# Tuning an antibody against a bacterial nucleotidyl transferase domain protein

The target, a bacterial polymerase nucleotidyl transferase domain-containing protein: MMLREQQKVNLKIILTERLKISYSEIAEFCQRWNITELALFGSVLREDFHPNSDIDILVVYDSSCQLTLSKLLDMQEELEIKFGRAVDLVEKAMIKNPYRLANILNTYQVIYAKQ

The starting antibody Fv: VH: EVQLVQSGAEVKKPGESLKISCKGSGYTSTIKSIGWVRQMPGKGLEWMGYIILEINLARYSEKFKVQVTISADKSISTAYLQWSSLKASDTAMYYCARFYRSYESEIFLDVWGQGTLVTVSS VL: DIVMTQTPLSLSVTPGQPASISCRSSQSLLFGDGENFLHWYLQKPGQSPQLLIYEASNRFSGVPDRFSGSGSGTDFTLKISRVEAEDVGVYYCMQLNLRSVTFGQGTKVEIK

Backbone model:
Amino acid sequence: MMLREQQKVNLKIILTERLKISYSEIAEFCQRWNITELALFGSVLREDFHPNSDIDILVVYDSSCQLTLSKLLDMQEELEIKFGRAVDLVEKAMIKNPYRLANILNTYQVIYAKQ
Amino acid sequence: EVQLVQSGAEVKKPGESLKISCKGSGYTSTIKSIGWVRQMPGKGLEWMGYIILEINLARYSEKFKVQVTISADKSISTAYLQWSSLKASDTAMYYCARFYRSYESEIFLDVWGQGTLVTVSS
Amino acid sequence: DIVMTQTPLSLSVTPGQPASISCRSSQSLLFGDGENFLHWYLQKPGQSPQLLIYEASNRFSGVPDRFSGSGSGTDFTLKISRVEAEDVGVYYCMQLNLRSVTFGQGTKVEIK
Repeated sequence: MMLREQQKVNLKIILTERLKISYSEIAEFCQRWNITELALFGSVLREDFHPNSDIDILVVYDSSCQLTLSKLLDMQEELEIKFGRAVDLVEKAMIKNPYRLANILNTYQVIYAKQ
Repeated sequence: EVQLVQSGAEVKKPGESLKISCKGSGYTSTIKSIGWVRQMPGKGLEWMGYIILEINLARYSEKFKVQVTISADKSISTAYLQWSSLKASDTAMYYCARFYRSYESEIFLDVWGQGTLVTVSS
Repeated sequence: DIVMTQTPLSLSVTPGQPASISCRSSQSLLFGDGENFLHWYLQKPGQSPQLLIYEASNRFSGVPDRFSGSGSGTDFTLKISRVEAEDVGVYYCMQLNLRSVTFGQGTKVEIK
């Protein structure tokens, strides 16, 4: 078993075992919802992840698209159905607390980025 | 037309368990999420949490997270609110309500059940 | 969690006179490019709550035009231009976002 600071969980293991989803499924979701970047953050990337943990997801929307709370809720529910567990979906531009934003950006892992 | 019909009033003693229900009727395909609201005697409305029926996934407010269990049976469009051990402080009216969402930005509770009065006393 | 504070908590109004209820949130309820996720409900005696105003200022279907909502961000107001006997009950503001739903404490409106 790896030591704590070197025990960053492999992204492939996270996708296959924790989320049970492929890169292509994530890409399809992002393309359909006009997401230009999708990243994981929080406990899903760490060893303290457990069955009741939320999946924390950061997205960046195409700036030419109108984002509404209704759309964010629909996306969050779709991901919850795909993962079978709670999802905390956050849009990057809507994070107003600079300390929260800085912490997320220092710890996140991007899994989809539009070319 | 969508309606939410709740189970009848309950009189219980401290320590007993209880499960109350909220059943959708009418166009039940439009019932995707159901929320629960508590109103203690003479007090205001308190949000308890909600459930996504399709996947039986509940989310709770911090206050109620360990005090109740919210569950659903999507095959009969029914949500449940459950206590494993009632306390006198659980005496209240309990409402269920449907989330309405539009394509745009509209999100609110539009259809409410009639309420279930729960009385817990020695 | 977002705290919603209503004032006054109780209001006694002469029929035909105006009434005004304030709701203040601990955080801005403005979403994206201008939508406020603040709603107003009325609970008449012995009844379930019913929606009056959604997104701060929009009257729900069937709600009389003597009801109006205003405000943005953290400060919101519900006004009744001429109170009628059927308007008695408790008025609640409510916020809804991705993470939480919160009600104000309620404002009881009575006829003198």

The site centers on a target helix bearing hydrophobic Leu69, Leu72, Leu73 and Ile81 alongside acidic Asp74, Glu77 and Glu80, with neighboring loops and strands.

Binder residues carry H: (heavy) or L: (light), target residues have no prefix, and numbering is sequential along each chain. All structures and binding outcomes here are computed predictions, not measurements. Each variant is built on the current lead, initially the starting design.

## 1. H:Y50M and H:R101S

Suppose H:Y50M and H:R101S are introduced. What happens to binding?

Result: It probably weakens. CDR-H2 loses an aromatic ring and CDR-H3 a positive charge, but neither design docks reliably enough for contacts to explain the loss.

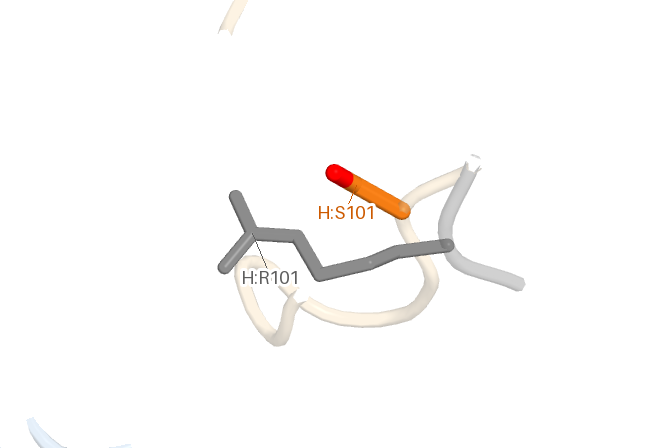
H:R101S, old binder overlaid on the new pose, with the old side chain gray, the new orange, and no target residue (otherwise blue) near enough to draw. These views use one predicted model apiece and draw its polar contacts as dashes; the text goes by what most predictions agree on, which may be fewer bonds.

## 2. H:E104Q and L:R99K

Is binding preserved, improved or reduced following H:E104Q and L:R99K?

Result: Preserved, by prediction. One substitution neutralizes an acid and the other keeps a positive charge. The pose remains uncertain, and the starting design stays.

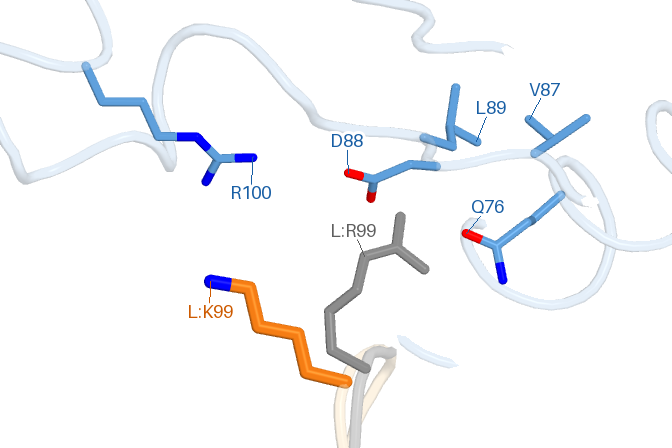
L:R99K with target Gln76, Asp88 and Arg100.

## 3. H:I55R and L:R99N

Is binding worse or better with H:I55R and L:R99N?

Result: Predicted to be worse. CDR-H2 gains a positive charge while CDR-L3 loses one, and there are no dependable contacts to interpret.

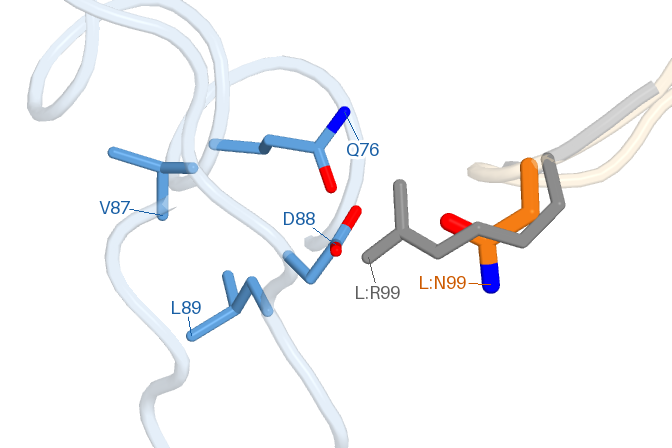
L:R99N with target Gln76, Val87 and Asp88.

## 4. H:R59L and H:E104N

Is the variant with H:R59L and H:E104N worse at binding than the current lead?

Result: Yes, it is expected to be worse. Two charged side chains become neutral, but without a settled pose the cause stays open.

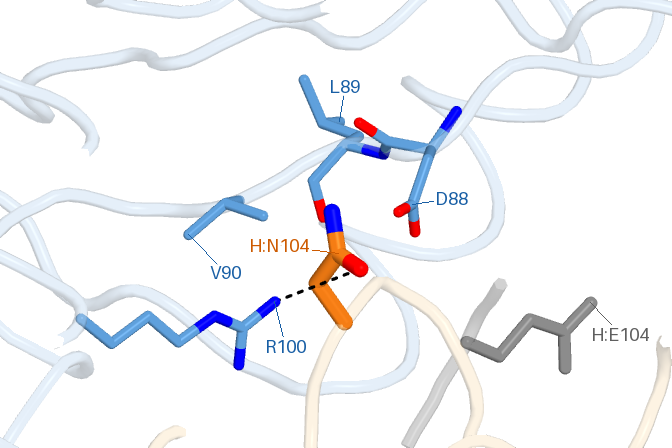
H:E104N, old binder overlaid on the new pose, with target Asp88, Val90 and Arg100.

## 5. H:I52N and L:F37I

Do H:I52N and L:F37I do anything to binding at all?

Result: Yes, they greatly strengthen predicted binding, and this variant becomes the current lead. A well-defined pose emerges, with H:Asn52 in CDR-H2 hydrogen-bonding to Glu77 and L:Ile37 in CDR-L1 resting against Leu69. An amide can donate a hydrogen bond to an acid, and the smaller isoleucine may let Leu69 settle in. Either change could be responsible.

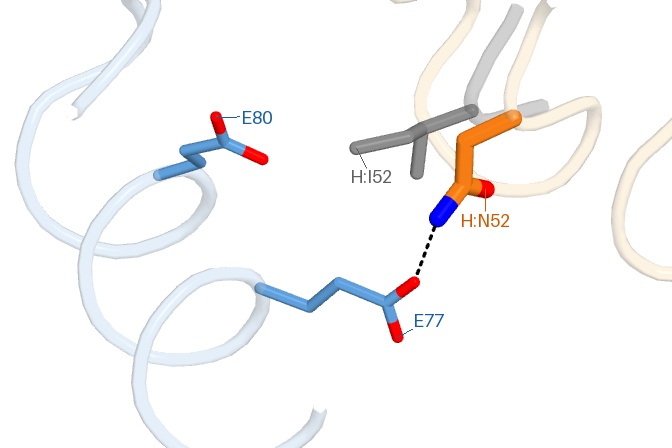
H:I52N with target Glu77 and Glu80.

## 6. H:S102T and L:L98Y

Are H:S102T and L:L98Y likely to hurt the interaction?

Result: Yes, they likely do. H:Thr102 keeps the backbone hydrogen bond to Ser70. L:Tyr98 retains leucine's contacts with Leu69, Leu72 and Leu73 and adds Val90, while H:Ile107 gains Leu73. These contacts do not explain the loss, so touching more is no guarantee of improvement.

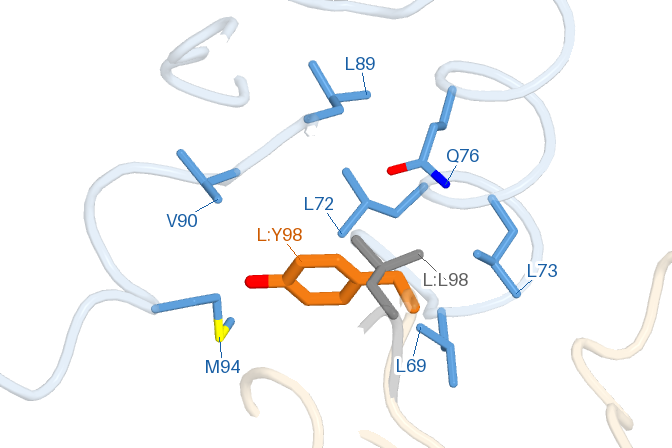
L:L98Y with target Leu69, Leu72, Leu73 and Val90.

## 7. H:S105F and L:D33L

Suppose we introduce H:S105F and L:D33L. How does binding respond?

Result: It probably weakens sharply. In the current lead, H:Ser105 sits against Thr68 and L:Asp33 grazes Gln66. With both replaced by larger hydrophobic residues, the pose becomes uncertain. Crowding near Thr68 is one possible cause.

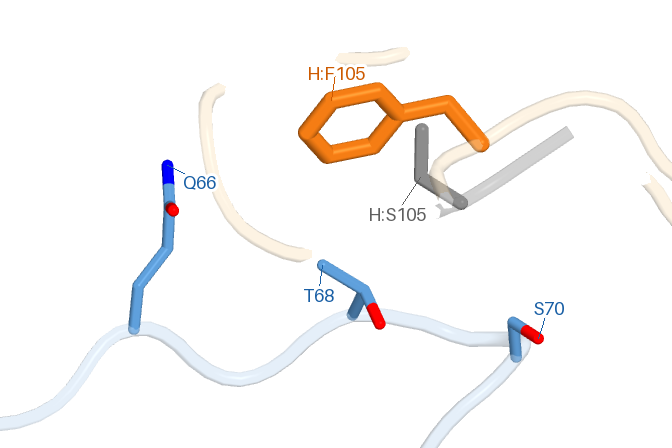
H:S105F with target Gln66, Thr68 and Ser70.

## 8. H:F108Y and L:D33P

Do H:F108Y and L:D33P leave binding preserved, improved or reduced?

Result: Preserved in the model, so neither is kept. Neither ring at H:108 holds the target steadily, and L:Pro33 only brushes Gln66, as aspartate does. Contacts appear elsewhere (H:Ile107 with Leu73, L:Ser28 with Lys96, L:Glu35 with Thr68) without a net benefit.

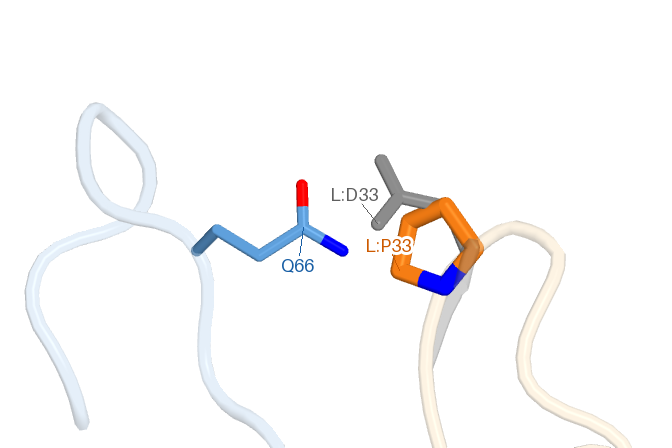
L:D33P with target Gln66.

## 9. H:L57I and L:G32D

Does binding get worse or better with H:L57I and L:G32D?

Result: Neither; predicted binding is about the same, and the current lead stands. H:Ile57 keeps Glu80 and Ala86 and adds Arg85. L:Asp32 lies against Leu67, whereas glycine skims Met94. L:Asp33 also gains Thr68 and L:Leu98 gains Leu89, but this extra packing apparently adds little.

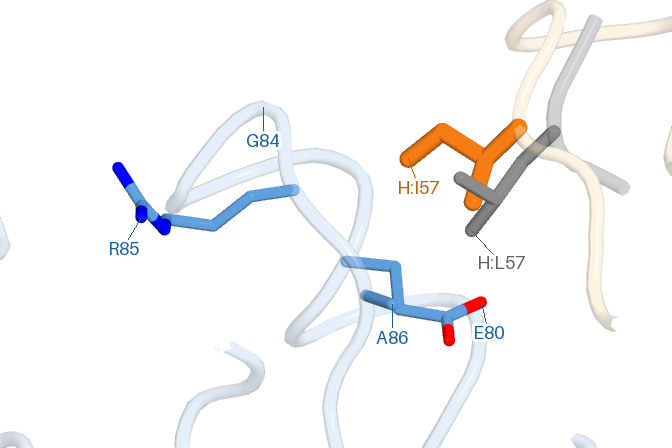
H:L57I with target Glu80, Arg85 and Ala86.

## 10. L:F31A and L:G34T

Does the variant with L:F31A and L:G34T bind worse than the current lead?

Result: Yes, far worse by prediction, and its placement is unreliable. L:Phe31 nestles among Leu67, Thr68, Leu69, Leu72 and Met94, while L:Gly34 hardly reaches Gln66. Alanine probably leaves that largely hydrophobic patch uncovered, though replacing a flexible glycine could also strain CDR-L1.

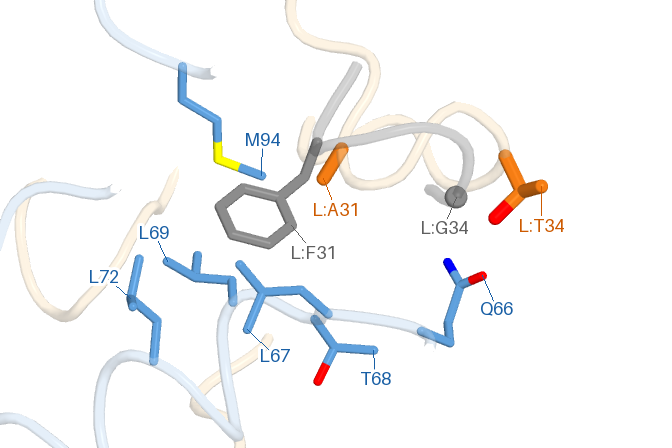
L:F31A and L:G34T overlaid on the earlier pose, with target Gln66, Leu67, Leu69, Leu72 and Met94.

## 11. H:K32R and H:I107V

Do H:K32R and H:I107V affect binding at all?

Result: Yes, they strengthen computed binding, and both join the current lead. H:Lys32 has no lasting target contact, whereas H:Arg32 forms salt bridges with Asp74 and Glu77, plausibly because its broad guanidinium group can span both acids. H:Val107, though smaller than isoleucine, extends the packing from Leu69 to Ser70 and Leu73. Their contributions cannot be separated.

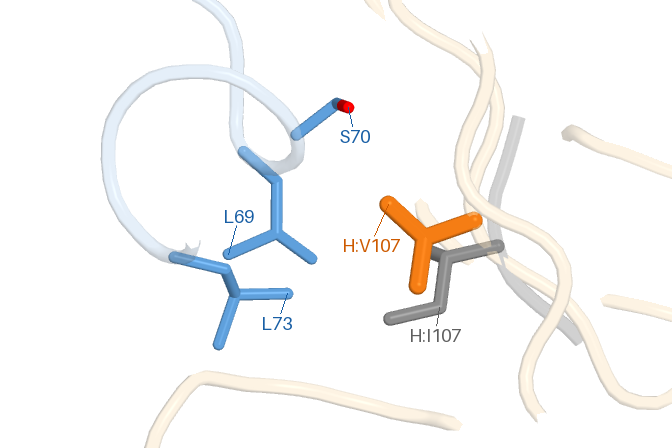
H:I107V with target Leu69, Ser70 and Leu73.

## 12. H:E106D and L:F31V

Should we expect H:E106D and L:F31V to hurt the interaction?

Result: Yes, they likely hurt it. H:Asp106 loses glutamate's faint touch on Ser70, and L:Val31 sustains none of phenylalanine's contacts. H:Glu104 and H:Ser105 also let go of Thr68. Valine is hydrophobic but may be too short to cover the patch.

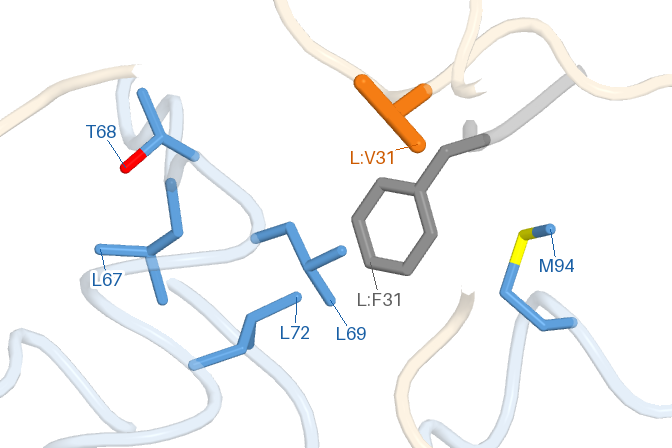
L:F31V with target Leu67, Leu69, Leu72 and Met94.

## 13. H:S105L and L:L96Q

Suppose the binder receives H:S105L and L:L96Q. What happens?

Result: Predicted binding falls steeply. H:Leu105 gives up serine's packing on Thr68 and only grazes Ser70. L:Gln96 still meets Leu69, but sets a polar amide against a hydrocarbon. H:Glu104 loses its hydrogen bond to Thr68, H:Ile55 loses Glu80 and H:Leu57 loses Ala86. As with phenylalanine, bulk at H:105 may displace CDR-H3, though neither variant isolates that effect.

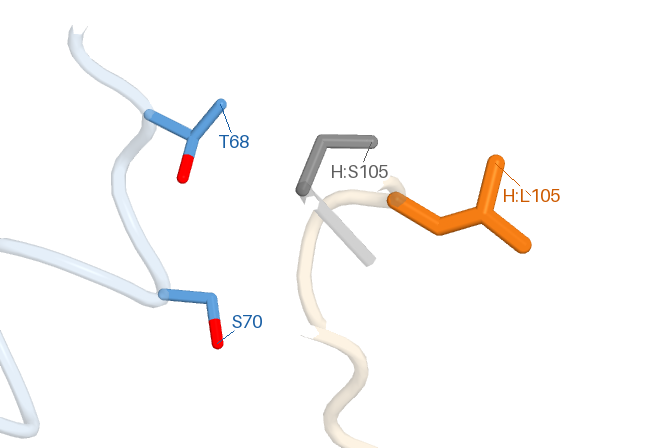
H:S105L with target Thr68 and Ser70.

## 14. H:R59E and H:R101A

Is binding preserved, improved or reduced after H:R59E and H:R101A?

Result: Greatly reduced in the model, with no trustworthy pose. In the current lead, H:Arg59 pairs with Glu80 and hydrogen-bonds to the Val87 backbone, while H:Arg101 lies on Leu73 and forms salt bridges with Asp74 and Glu77. The variant removes both positive charges, and H:Glu59 probably repels Glu80.

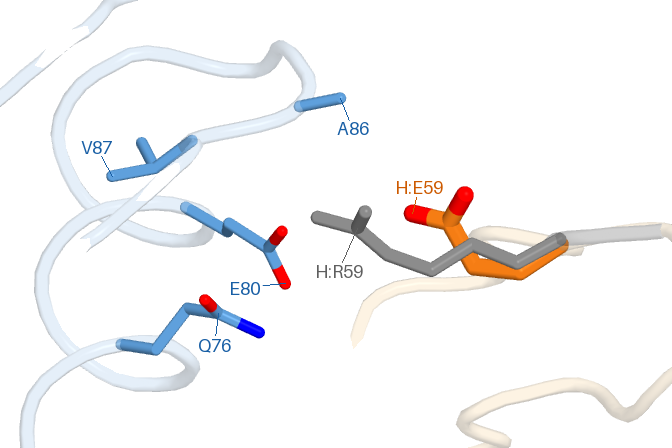
H:R59E overlaid on the earlier pose, with target Gln76, Glu80 and Val87.

## 15. L:F31Y and L:L96W

With L:F31Y and L:L96W, is binding worse or better?

Result: Worse, by prediction. Phenylalanine's broad packing shrinks to a glancing touch of L:Tyr31 on Met94, and L:Trp96 meets Leu73 instead of Leu69. H:Leu57 gains Arg85 and H:Glu106 gains Leu69, but H:Arg32 loses Asp74, and H:Glu104 and H:Ser105 lose Thr68. The added hydroxyl or the bulky indole may shift the whole fit.

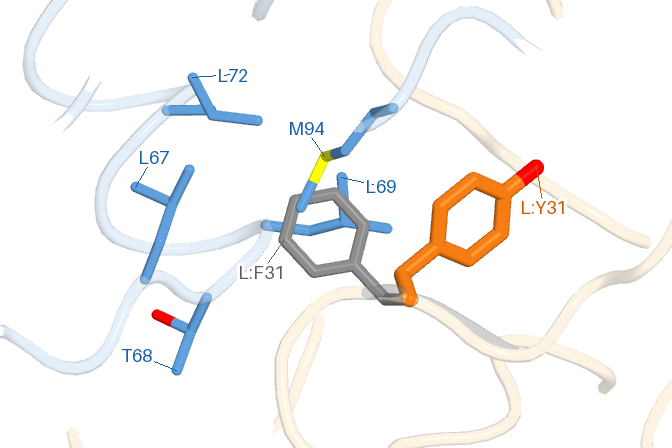
L:F31Y with target Leu67, Leu69, Leu72 and Met94.

## 16. H:R59G and H:Y103F

Is the variant with H:R59G and H:Y103F a poorer binder than the current lead?

Result: Yes, it is predicted to be much poorer and no longer docks convincingly. H:Tyr103 only skims Ser70 and Lys71, so losing the hold of H:Arg59 on Glu80 and Val87 seems the likelier cause. Glycine may also loosen CDR-H2.

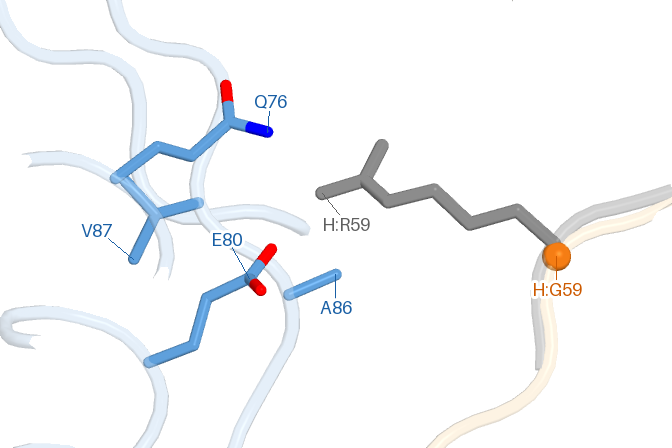
H:R59G overlaid on the earlier pose, with target Gln76, Glu80 and Val87.

## 17. H:N52F and H:L53V

Do H:N52F and H:L53V make any difference to binding?

Result: Yes, they greatly strengthen modelled binding, and both are kept. H:Phe52 gives up asparagine's hydrogen bond to Glu77 but still lies against that residue and now reaches Ile81. The ring may cover surface that neither asparagine nor the original isoleucine can. Neither leucine nor valine at H:53 contacts the target steadily, though an indirect contribution is possible.

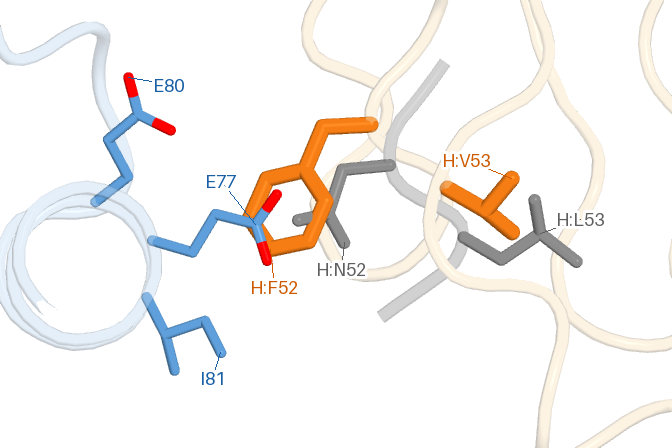
H:N52F and H:L53V with target Glu77, Glu80 and Ile81.

## What this target wants

The best design carries H:K32R, H:I52F (by way of asparagine), H:L53V, H:I107V and L:F37I. It has a well-defined modelled interface and is predicted to bind far better than the start.

Its sequence: VH: EVQLVQSGAEVKKPGESLKISCKGSGYTSTIRSIGWVRQMPGKGLEWMGYIFVEINLARYSEKFKVQVTISADKSISTAYLQWSSLKASDTAMYYCARFYRSYESEVFLDVWGQGTLVTVSS VL: DIVMTQTPLSLSVTPGQPASISCRSSQSLLFGDGENILHWYLQKPGQSPQLLIYEASNRFSGVPDRFSGSGSGTDFTLKISRVEAEDVGVYYCMQLNLRSVTFGQGTKVEIK

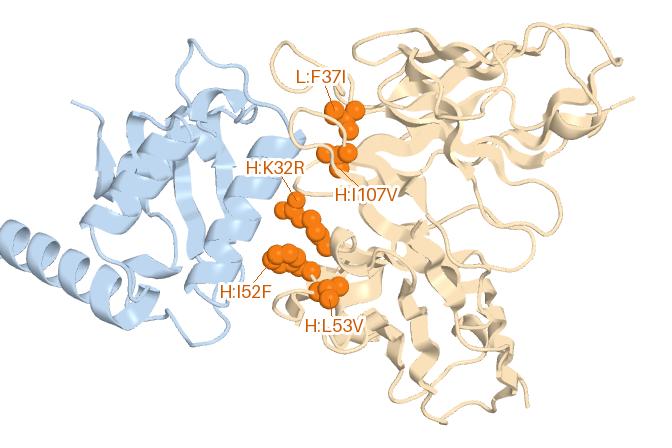
The final complex, target pale blue and binder pale orange, with side chains that differ from the start as orange spheres.

Because substitutions come in pairs, preferences at single positions are inferences. Opposite the target's acids, the predictions favor arginines: H:Arg32 and H:Arg101 for Asp74 and Glu77, and H:Arg59 for Glu80. The final model also pairs L:Arg99 with Asp88, despite nearby Arg100, and H:Glu104 with Lys71.

Around Leu69, Leu72 and Leu73, they favor closely fitted hydrophobic residues: the ring of L:Phe31 and aliphatic L:Ile37, L:Leu96, L:Leu98 and H:Val107. Farther along the helix, H:Phe52 and H:Ile55 cover Ile81, while small H:Ser105 suits the spot beside Thr68.

The predictions argue against removing H:Arg59 or H:Arg101, replacing L:Phe31 even with tyrosine, enlarging H:Ser105, putting larger aromatics at L:96 or L:98, or making L:96 polar.